Scientist: An arginine on a loop, right beside a tryptophan, marks this site on a UBP-type domain-containing protein. Our binder is a nanobody.

The target sequence, possibly just one domain, is MFHKKKQCKHFKNITNTVSPKTQGCEECEKEGNTWNSLRMCLDCGHVGCDRASSGKHAEEHFKKTKHPIMVELPEKRWSWCYIHDSYY

The starting nanobody is QVQLVESGGGVVQPGRSLRLSCAASGFTVSEGLIGWYRQAPGKQRELVAYINSNNGIIRYADSVKGRFTISRDNSKNTMYLQMNSLKPEDTAVYYCARIVIGAGSKTYWGQGTQVTVSS

The two are predicted to dock like this:
């Protein structure tokens, strides 16, 4: 019998009503840069590039706003908490 | 070394069933994100089904819901896709995949197995 990982407390304020603000990474689109993959902030809909991209804009968004939870785009297969450094 | 080897594809008539297997090595199919994708000629690769072992969610593409079932056999370190009521539009190369989440996500792909549904 395996143990499922419970969502951390930072998911308490997530409503699942947030839509992505941009199709690509918001900062990369403004700068004319490219990304590897995309993440959406579940607090506000900011779309930023992942940690493997040069800009790391989803993580930079967390550093600026303290919004802790993002979801992988486009398929929304997993979520990440930057405070607990863990996926869900 | 992560390896994924698909098998079980073939040519079948509409309405028939196939079971695909994905033998994994270098990681454990009981953990993480694993799934099946397919690519039809001239189309982009699309998600068919996946398992997120951390939250227990299994998700299917709308086009296969109710017909396909993803499963695992941990003792054989193998993932399966049971495909029932096959249609010509299910014709594609089917790939198993593992998604590794860390410094950035990375997807490991198998080489694929052909499924052809035709009368």
């Amino acid at each position: 019998m395996f143990h499922k990982k419970k969502q951390c407390k930072h998911f308490k304020n997530i409503t699942n009503t947030v839509s992505p603000k941009t199709q690509g990474c918001e900062e990369c689109e403004k700068e004319g840069n490219t990304w590897n993959s995309l993440r959406m902030c579940l607090d506000c809909g900011h779309v930023g590039c992942d940690r493997a991209s040069s800009g790391k804009h989803a993580e930079e968004h967390f550093k600026k706003t303290k919004h802790p939870i993002m979801v992988e785009l486009p398929e929304k297969r997993w979520s990440w908490c930057y405070i607990h450094d863990s996926y869900y | 070394q992560v390896q994924l080897v698909e098998s079980g594809g073939g040519v079948v008539q509409p309405g028939r069933s196939l079971r695909l297997s994905c033998a994994a090595s270098g990681f454990t199919v009981s953990e993480g994100l694993i799934g099946w994708y397919r690519q039809a000629p001239g189309k982009q690769r699309e998600l068919v089904a996946y398992i997120n072992s951390n939250n227990g969610i299994i998700r299917y593409a709308d086009s296969v819901k109710g017909r396909f079932t993803i499963s695992r056999d941990n003792s054989k370190n193998t993932m399966y896709l049971q495909m029932n009521s096959l249609k010509p539009e299910d014709t594609a190369v089917y790939y198993c995949a593992r998604i590794v989440i860390g410094a950035g996500s990375k997807t490991y792909w198998g080489q694929g197995t052909q499924v052809t549904v035709s009368s």

How do they meet?

Colleague: Structures and outcomes here are computed, not measured, with each effect drawn from comparing predicted interfaces. Numbering runs sequentially along each chain, without an antibody scheme. The nanobody's framework touches target Glu75 and Arg77, while its binding loops, CDR1 to CDR3, reach Arg77, Lys5 and an aromatic patch of Trp78, Trp80, Tyr87 and Tyr88.

Scientist: What happens with N54I, I99M and S105D?

Colleague: In CDR2, Asn54 hydrogen-bonds to the backbones of target Lys5 and Tyr87. In CDR3, Ile99 rests against target Arg77, and Ser105 grazes the surface around Arg39. This design ranks worse than the start. It has no reliable placement, so I can only suspect that losing the asparagine's amide matters.

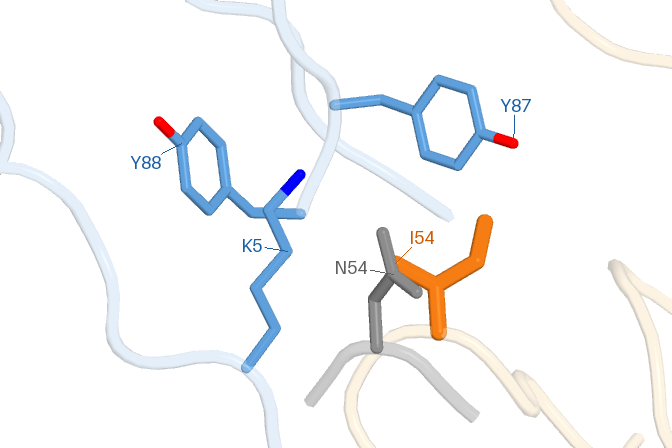
N54I is shown near target Lys5, Tyr87 and Tyr88, with the old side chain gray, the new one orange and the target's residues blue. Here and below, any dashes link polar atoms that lie close in one sampled model; only those that persist from model to model count as bonds in the text.

Scientist: And G32W with Y50E, again from the start?

Colleague: Gly32 in CDR1 brushes target Tyr87, and Tyr50 in CDR2 lies against Arg77. The modelled interface deteriorates, leaving no dependable pose. Glutamate could complement arginine's charge, but it may be a poor substitute for a flat ring.

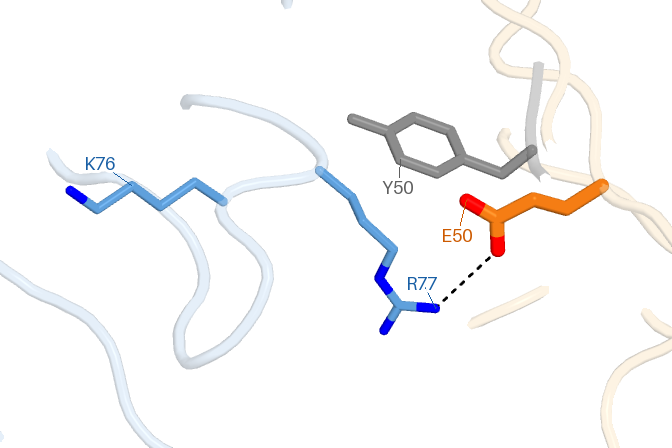
Y50E is shown beside target Lys76 and Arg77.

Scientist: What about N52D and S53A in CDR2?

Colleague: Asn52 hydrogen-bonds to the backbones of target Arg77 and Tyr88, while Ser53 has no lasting partner. The pair ranks worse, and its contacts are uncertain. Aspartate's side chain cannot donate hydrogen bonds as asparagine's does, which may be the cost.

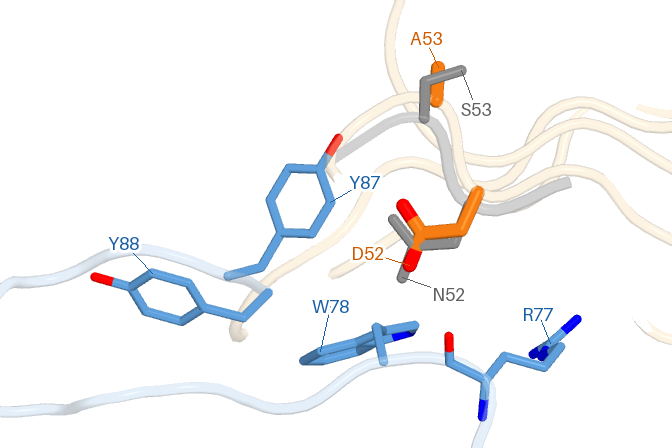
N52D and S53A are laid onto the earlier pose near target Arg77, Trp78, Tyr87 and Tyr88.

Scientist: How do Y50R and G104L fare?

Colleague: They replace the tyrosine against target Arg77 and a CDR3 glycine that skims Asp50, Arg51 and Ala52. The result ranks worse, with no clear docking, so the start stays. Putting arginine beside target Arg77 plausibly causes repulsion.

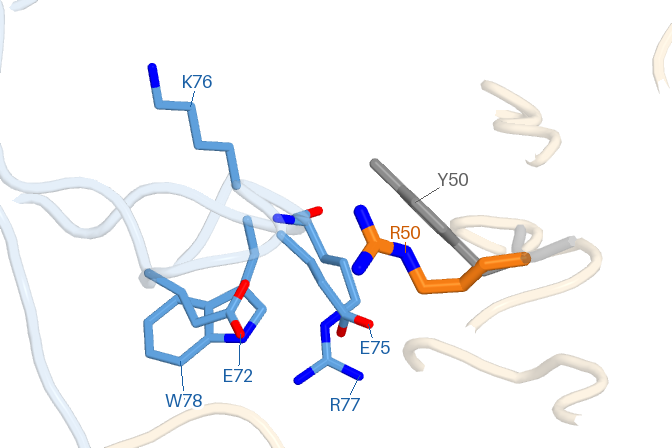
Y50R is laid onto the earlier pose near target Glu75, Lys76 and Arg77.

Scientist: Suppose the changes are I99T and S105D.

Colleague: Ile99 leans on target Arg77, and Ser105 only brushes Arg39 and its neighbors. The modelled interface improves, making this the best design so far. Thr99 hydrogen-bonds to target Arg77, and Asp105 forms a salt bridge with Arg39, though near the like-charged Glu72. Binder Ala103 also gains a backbone-to-backbone bond with target Arg51. These polar contacts probably help, but neither change can take sole credit.

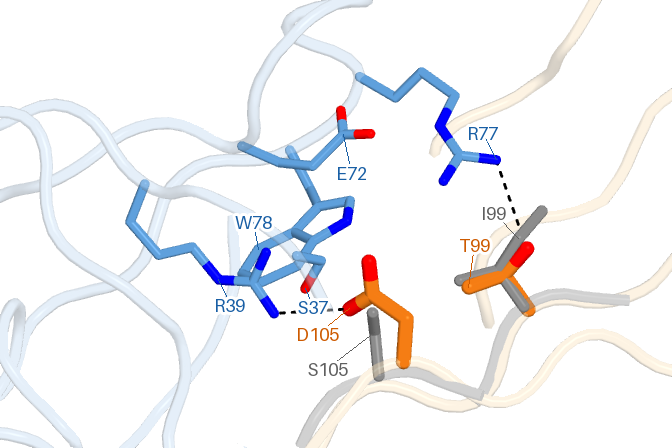
S105D and I99T are shown with target Arg39, Glu72 and Arg77.

Scientist: With both carried forward, what do N54Y, R59D and T99Q do?

Colleague: Asn54 bonds with target Lys5 and Tyr87, Arg59 in CDR2 scarcely reaches Lys76, and Thr99 bonds to Arg77. This ranks far worse than the best design so far. No trustworthy pose emerges, but tyrosine and glutamine may be too large to preserve those bonds.

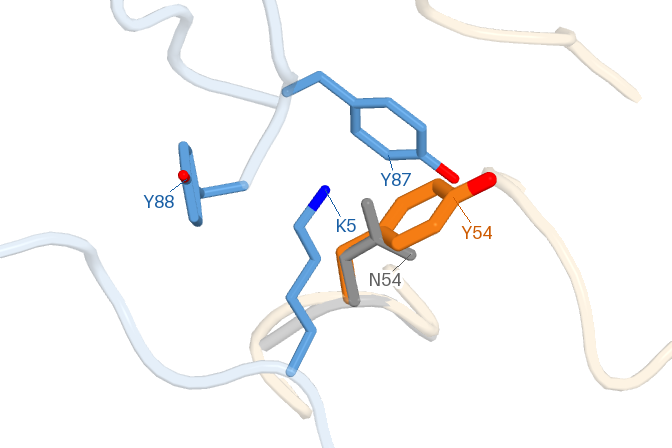
N54Y is laid onto the earlier pose by target Lys5, Tyr87 and Tyr88.

Scientist: And L33F with N54I?

Colleague: Leu33 in CDR1 sits against target Arg77 and Trp78, while Asn54 holds Lys5 and Tyr87. The modelled interface deteriorates, and the placement becomes uncertain. Isoleucine has no side-chain group for hydrogen bonding, and phenylalanine might crowd the space leucine fills.

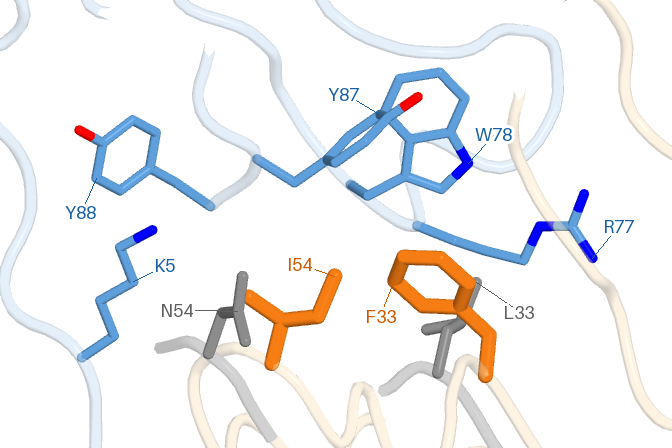
N54I and L33F are shown among target Lys5, Arg77, Trp78 and Tyr87.

Scientist: What comes of G32M, T99W and I101V?

Colleague: Gly32 grazes target Tyr87, Thr99 bonds to Arg77, and Ile101 in CDR3 touches Trp78, Trp80 and Tyr87. Together the changes rank worse. Without a settled pose the cause is unclear, although trading threonine's small hydroxyl for a bulky ring is one candidate.

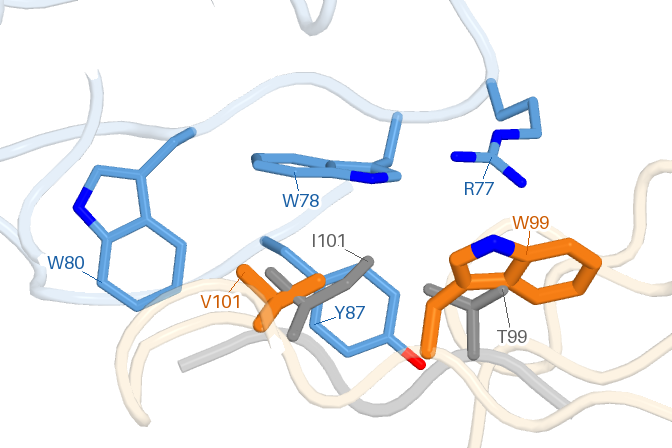
I101V and T99W are shown against target Arg77, Trp78, Trp80 and Tyr87.

Scientist: How about N54L and D105T?

Colleague: Asn54 bonds with target Lys5 and Tyr87, and Asp105 pairs with Arg39. The modelled interface deteriorates sharply, and no new contacts can be trusted. Both an amide and a charge disappear, so either loss could contribute.

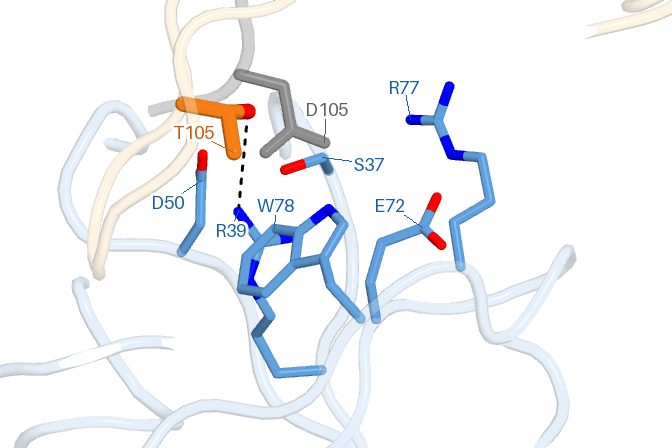
D105T is shown near target Ser37, Arg39, Asp50 and Glu72.

Scientist: What if I101P comes with D105S, restoring that serine?

Colleague: Ile101 covers target Trp78, Trp80 and Tyr87, while Asp105 has its salt bridge to Arg39. This design ranks far better and becomes the best design so far. Pro101 keeps contact with target Trp78 and Tyr87. Ser105 now hydrogen-bonds to target Ser37 and Arg39, rests on Trp78, and uses its backbone to bond with Asn36 and Asp50. The backbone of binder Gly102 reaches target Arg39, and binder Ala103 settles against target Arg51 while losing a backbone bond to Ala52. Since serine hardly engages in the starting design, proline may shape the loop so that it can.

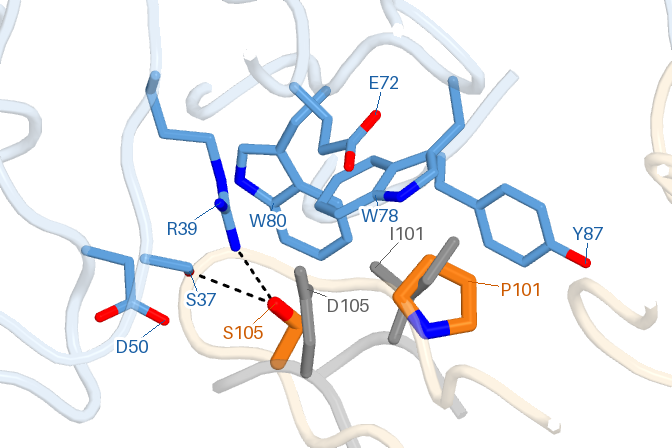
D105S and I101P are shown with target Ser37, Arg39, Asp50, Trp78 and Tyr87.

Scientist: From that design, what do T99I and S105D give?

Colleague: Thr99 bonds to and rests on target Arg77, and Ser105 holds the polar cluster around Arg39. The ranking is far worse. Ile99 only grazes target Arg77 and Trp78. Asp105 bonds to target Ser37 and pairs with Arg39, but lacks serine's backbone bonds and sits near negative Asp50. A salt bridge apparently cannot repay those combined costs.

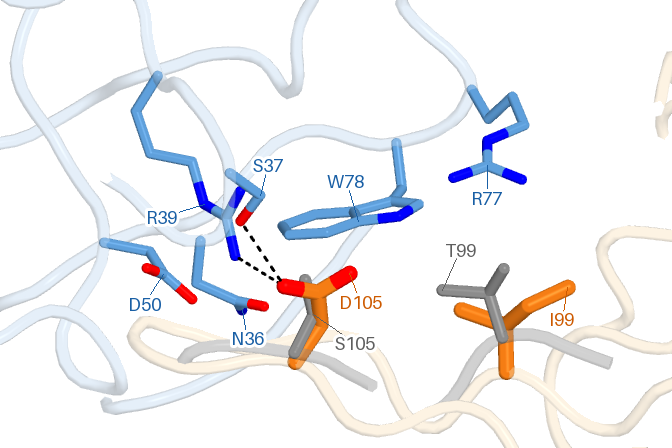
S105D and T99I are shown with target Asn36, Ser37, Arg39, Asp50 and Arg77.

Scientist: And T99E with G104D?

Colleague: Thr99 engages target Arg77, while Gly104 lightly touches Arg39 and the loop around Arg51. Here the modelled interface deteriorates greatly. Glu99 forms a salt bridge with target Arg77 and bonds to Trp78, but approaches negative Glu72. Asp104 presses on target Arg51 and Ala52, and binder Ser105 loses its bonds to Asn36, Ser37 and Asp50. The added contacts seem to come at the expense of CDR3's fit.

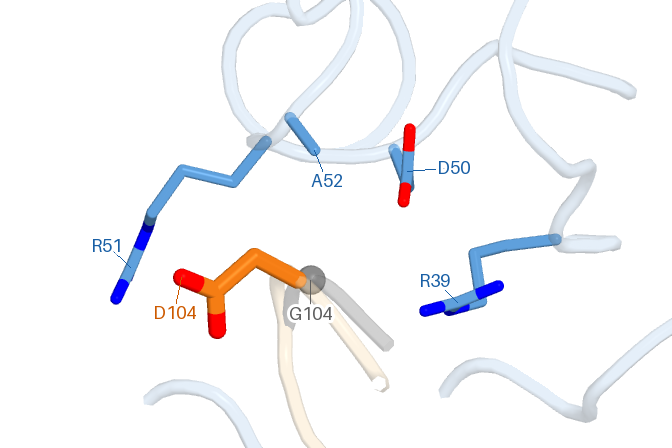
G104D is shown beside target Arg39, Asp50, Arg51 and Ala52.

Scientist: What about L33Y and I34M in CDR1?

Colleague: Leu33 now touches target Arg77, Trp78 and Tyr87, and Ile34 has no consistent target contact. The design ranks worse. Tyr33 bonds to the backbone of target Arg77, and CDR3 gains some contacts. However, binder Asn52 loses its bond to that same backbone, Gly32 its bond to target Tyr87, and Asn54 its bond to Lys5. The larger ring may displace its neighbors.

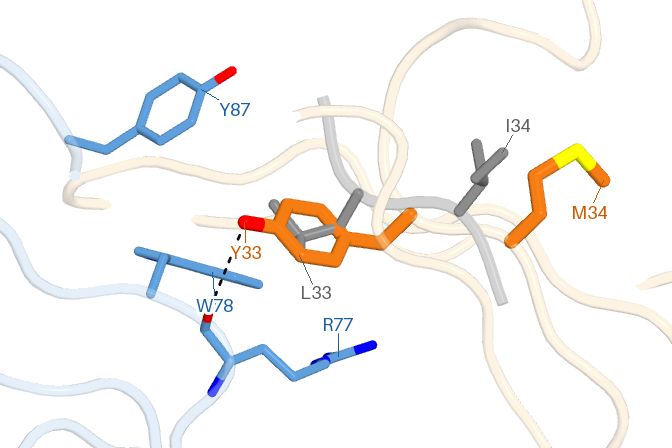
L33Y and I34M are shown with target Arg77, Trp78 and Tyr87.

Scientist: How do N55E and P101L turn out?

Colleague: Asn55 in CDR2 lies against target Tyr88, and Pro101 against Trp78 and Tyr87. They rank far worse, with no credible docking. Leucine remains hydrophobic but lacks proline's backbone constraint, which may matter, though the glutamate could also be responsible.

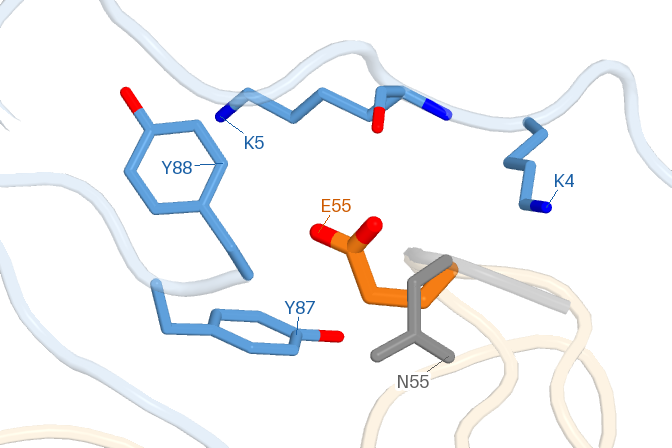
N55E is laid onto the earlier pose near target Lys4, Lys5, Tyr87 and Tyr88.

Scientist: And G102M with S105N, both in CDR3?

Colleague: Gly102 bonds through its backbone to target Arg39, which is also among Ser105's partners. The modelled interface deteriorates markedly. Met102 reaches target Trp80, but Asn105 makes only glancing contact, and binder Ala103 lets go of target Arg51 and Trp80. Larger side chains probably keep the loop from lying close.

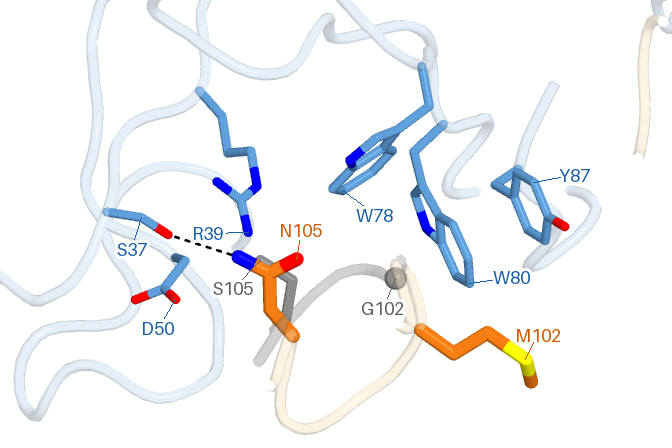
S105N and G102M are shown with target Ser37, Arg39, Asp50, Trp78 and Trp80.

Scientist: What follows from N54W and T99Q?

Colleague: Asn54 bonds with target Lys5 and Tyr87, and Thr99 with Arg77. This combination ranks far worse and cannot be placed reliably. Both positions may need short polar side chains, though the changes' separate effects remain unknown.

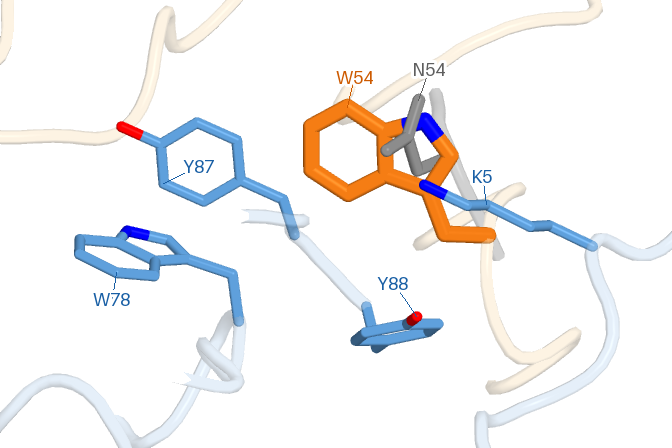
N54W is shown near target Lys5, Trp78, Tyr87 and Tyr88.

Scientist: How about L33I, I34M and N55S?

Colleague: Leu33 meets target Arg77, Trp78 and Tyr87, Ile34 has no steady partner, and Asn55 rests on Tyr88. The modelled interface improves, so this is now the best design so far. Ile33 keeps target Arg77 and Trp78, Met34 still makes no lasting contact, and Ser55 merely brushes Lys4 and Tyr88. The contacts don't explain the gain.

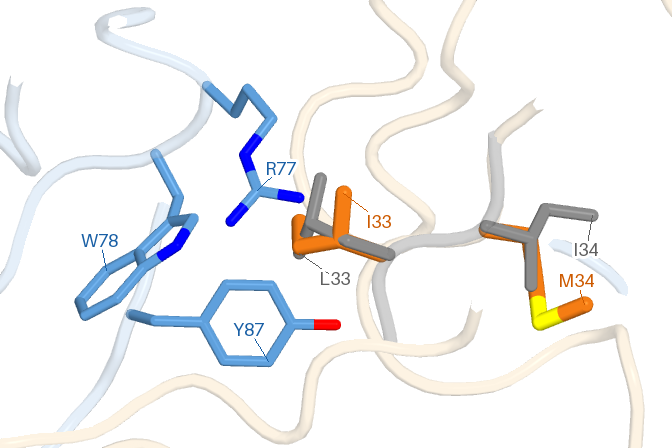
L33I and I34M are shown with target Arg77, Trp78 and Tyr87.

Scientist: Keeping those, what do I33Q and S105K do?

Colleague: Ile33 lies on target Arg77 and Trp78, and Ser105 bonds to Asn36, Ser37, Arg39 and Asp50. The result ranks far worse, with its pose unresolved. Glutamine may weaken the hydrophobic contact, and lysine may be too long and too positive beside target Arg39.

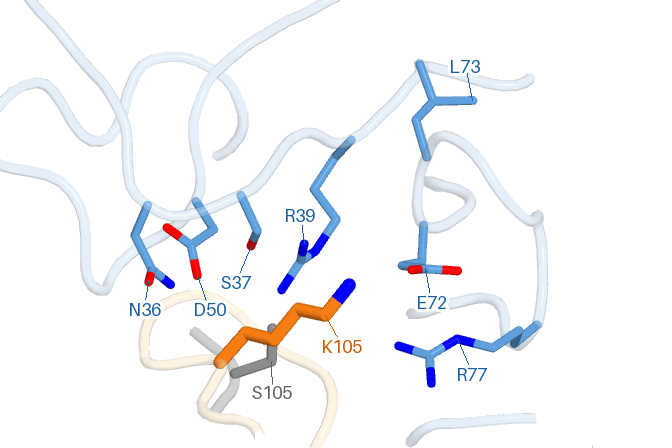
S105K is laid onto the earlier pose near target Asn36, Ser37, Arg39 and Asp50.

Scientist: Which design is best overall?

Colleague: The one carrying L33I, I34M, N55S, I99T and I101P. It ranks far better than the start and its interface is confidently predicted, though whether it really binds is unknown.

Its sequence is QVQLVESGGGVVQPGRSLRLSCAASGFTVSEGIMGWYRQAPGKQRELVAYINSNSGIIRYADSVKGRFTISRDNSKNTMYLQMNSLKPEDTAVYYCARTVPGAGSKTYWGQGTQVTVSS

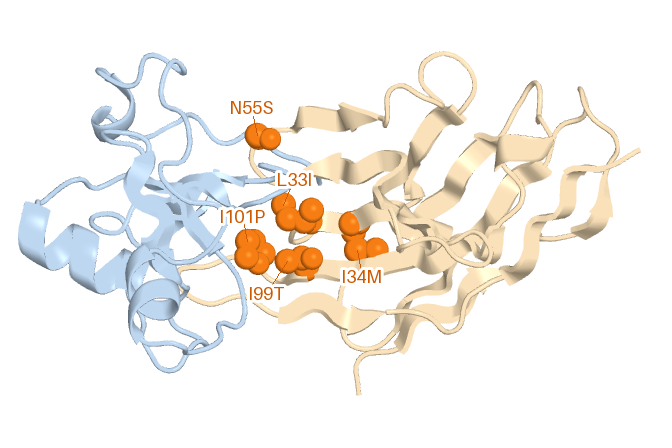
The whole final complex is shown with the target pale blue, the binder pale orange and the side chains that differ from the start as orange spheres.

Scientist: So what does this target want from a binder?

Colleague: The changes come in groups, so each preference is an inference. Around target Arg77, the predictions favor hydrogen bonds from binder Tyr37 and Thr99, the ring of Tyr50, and a medium aliphatic side chain at position 33 that also meets target Trp78. Binder Leu47 covers target Glu75 nearby. In CDR2 they favor Asn52 and Asn54, whose short amides bond to the target's backbone at Arg77, Tyr87 and Tyr88.

In CDR3 they favor a compact loop: Pro101 against target Trp78 and Tyr87, small residues at 102 to 104 running past Arg39 and Arg51, and, alongside that proline, Ser105 in the target's polar cluster. They disfavor designs with a charge at binder position 50, an aromatic ring at 33, a hydrophobic replacement at 54, or extra bulk at 99, 102, 104 or 105. Once the loop fits closely, the predictions favor keeping its hydrogen bonds over trading them for a salt bridge.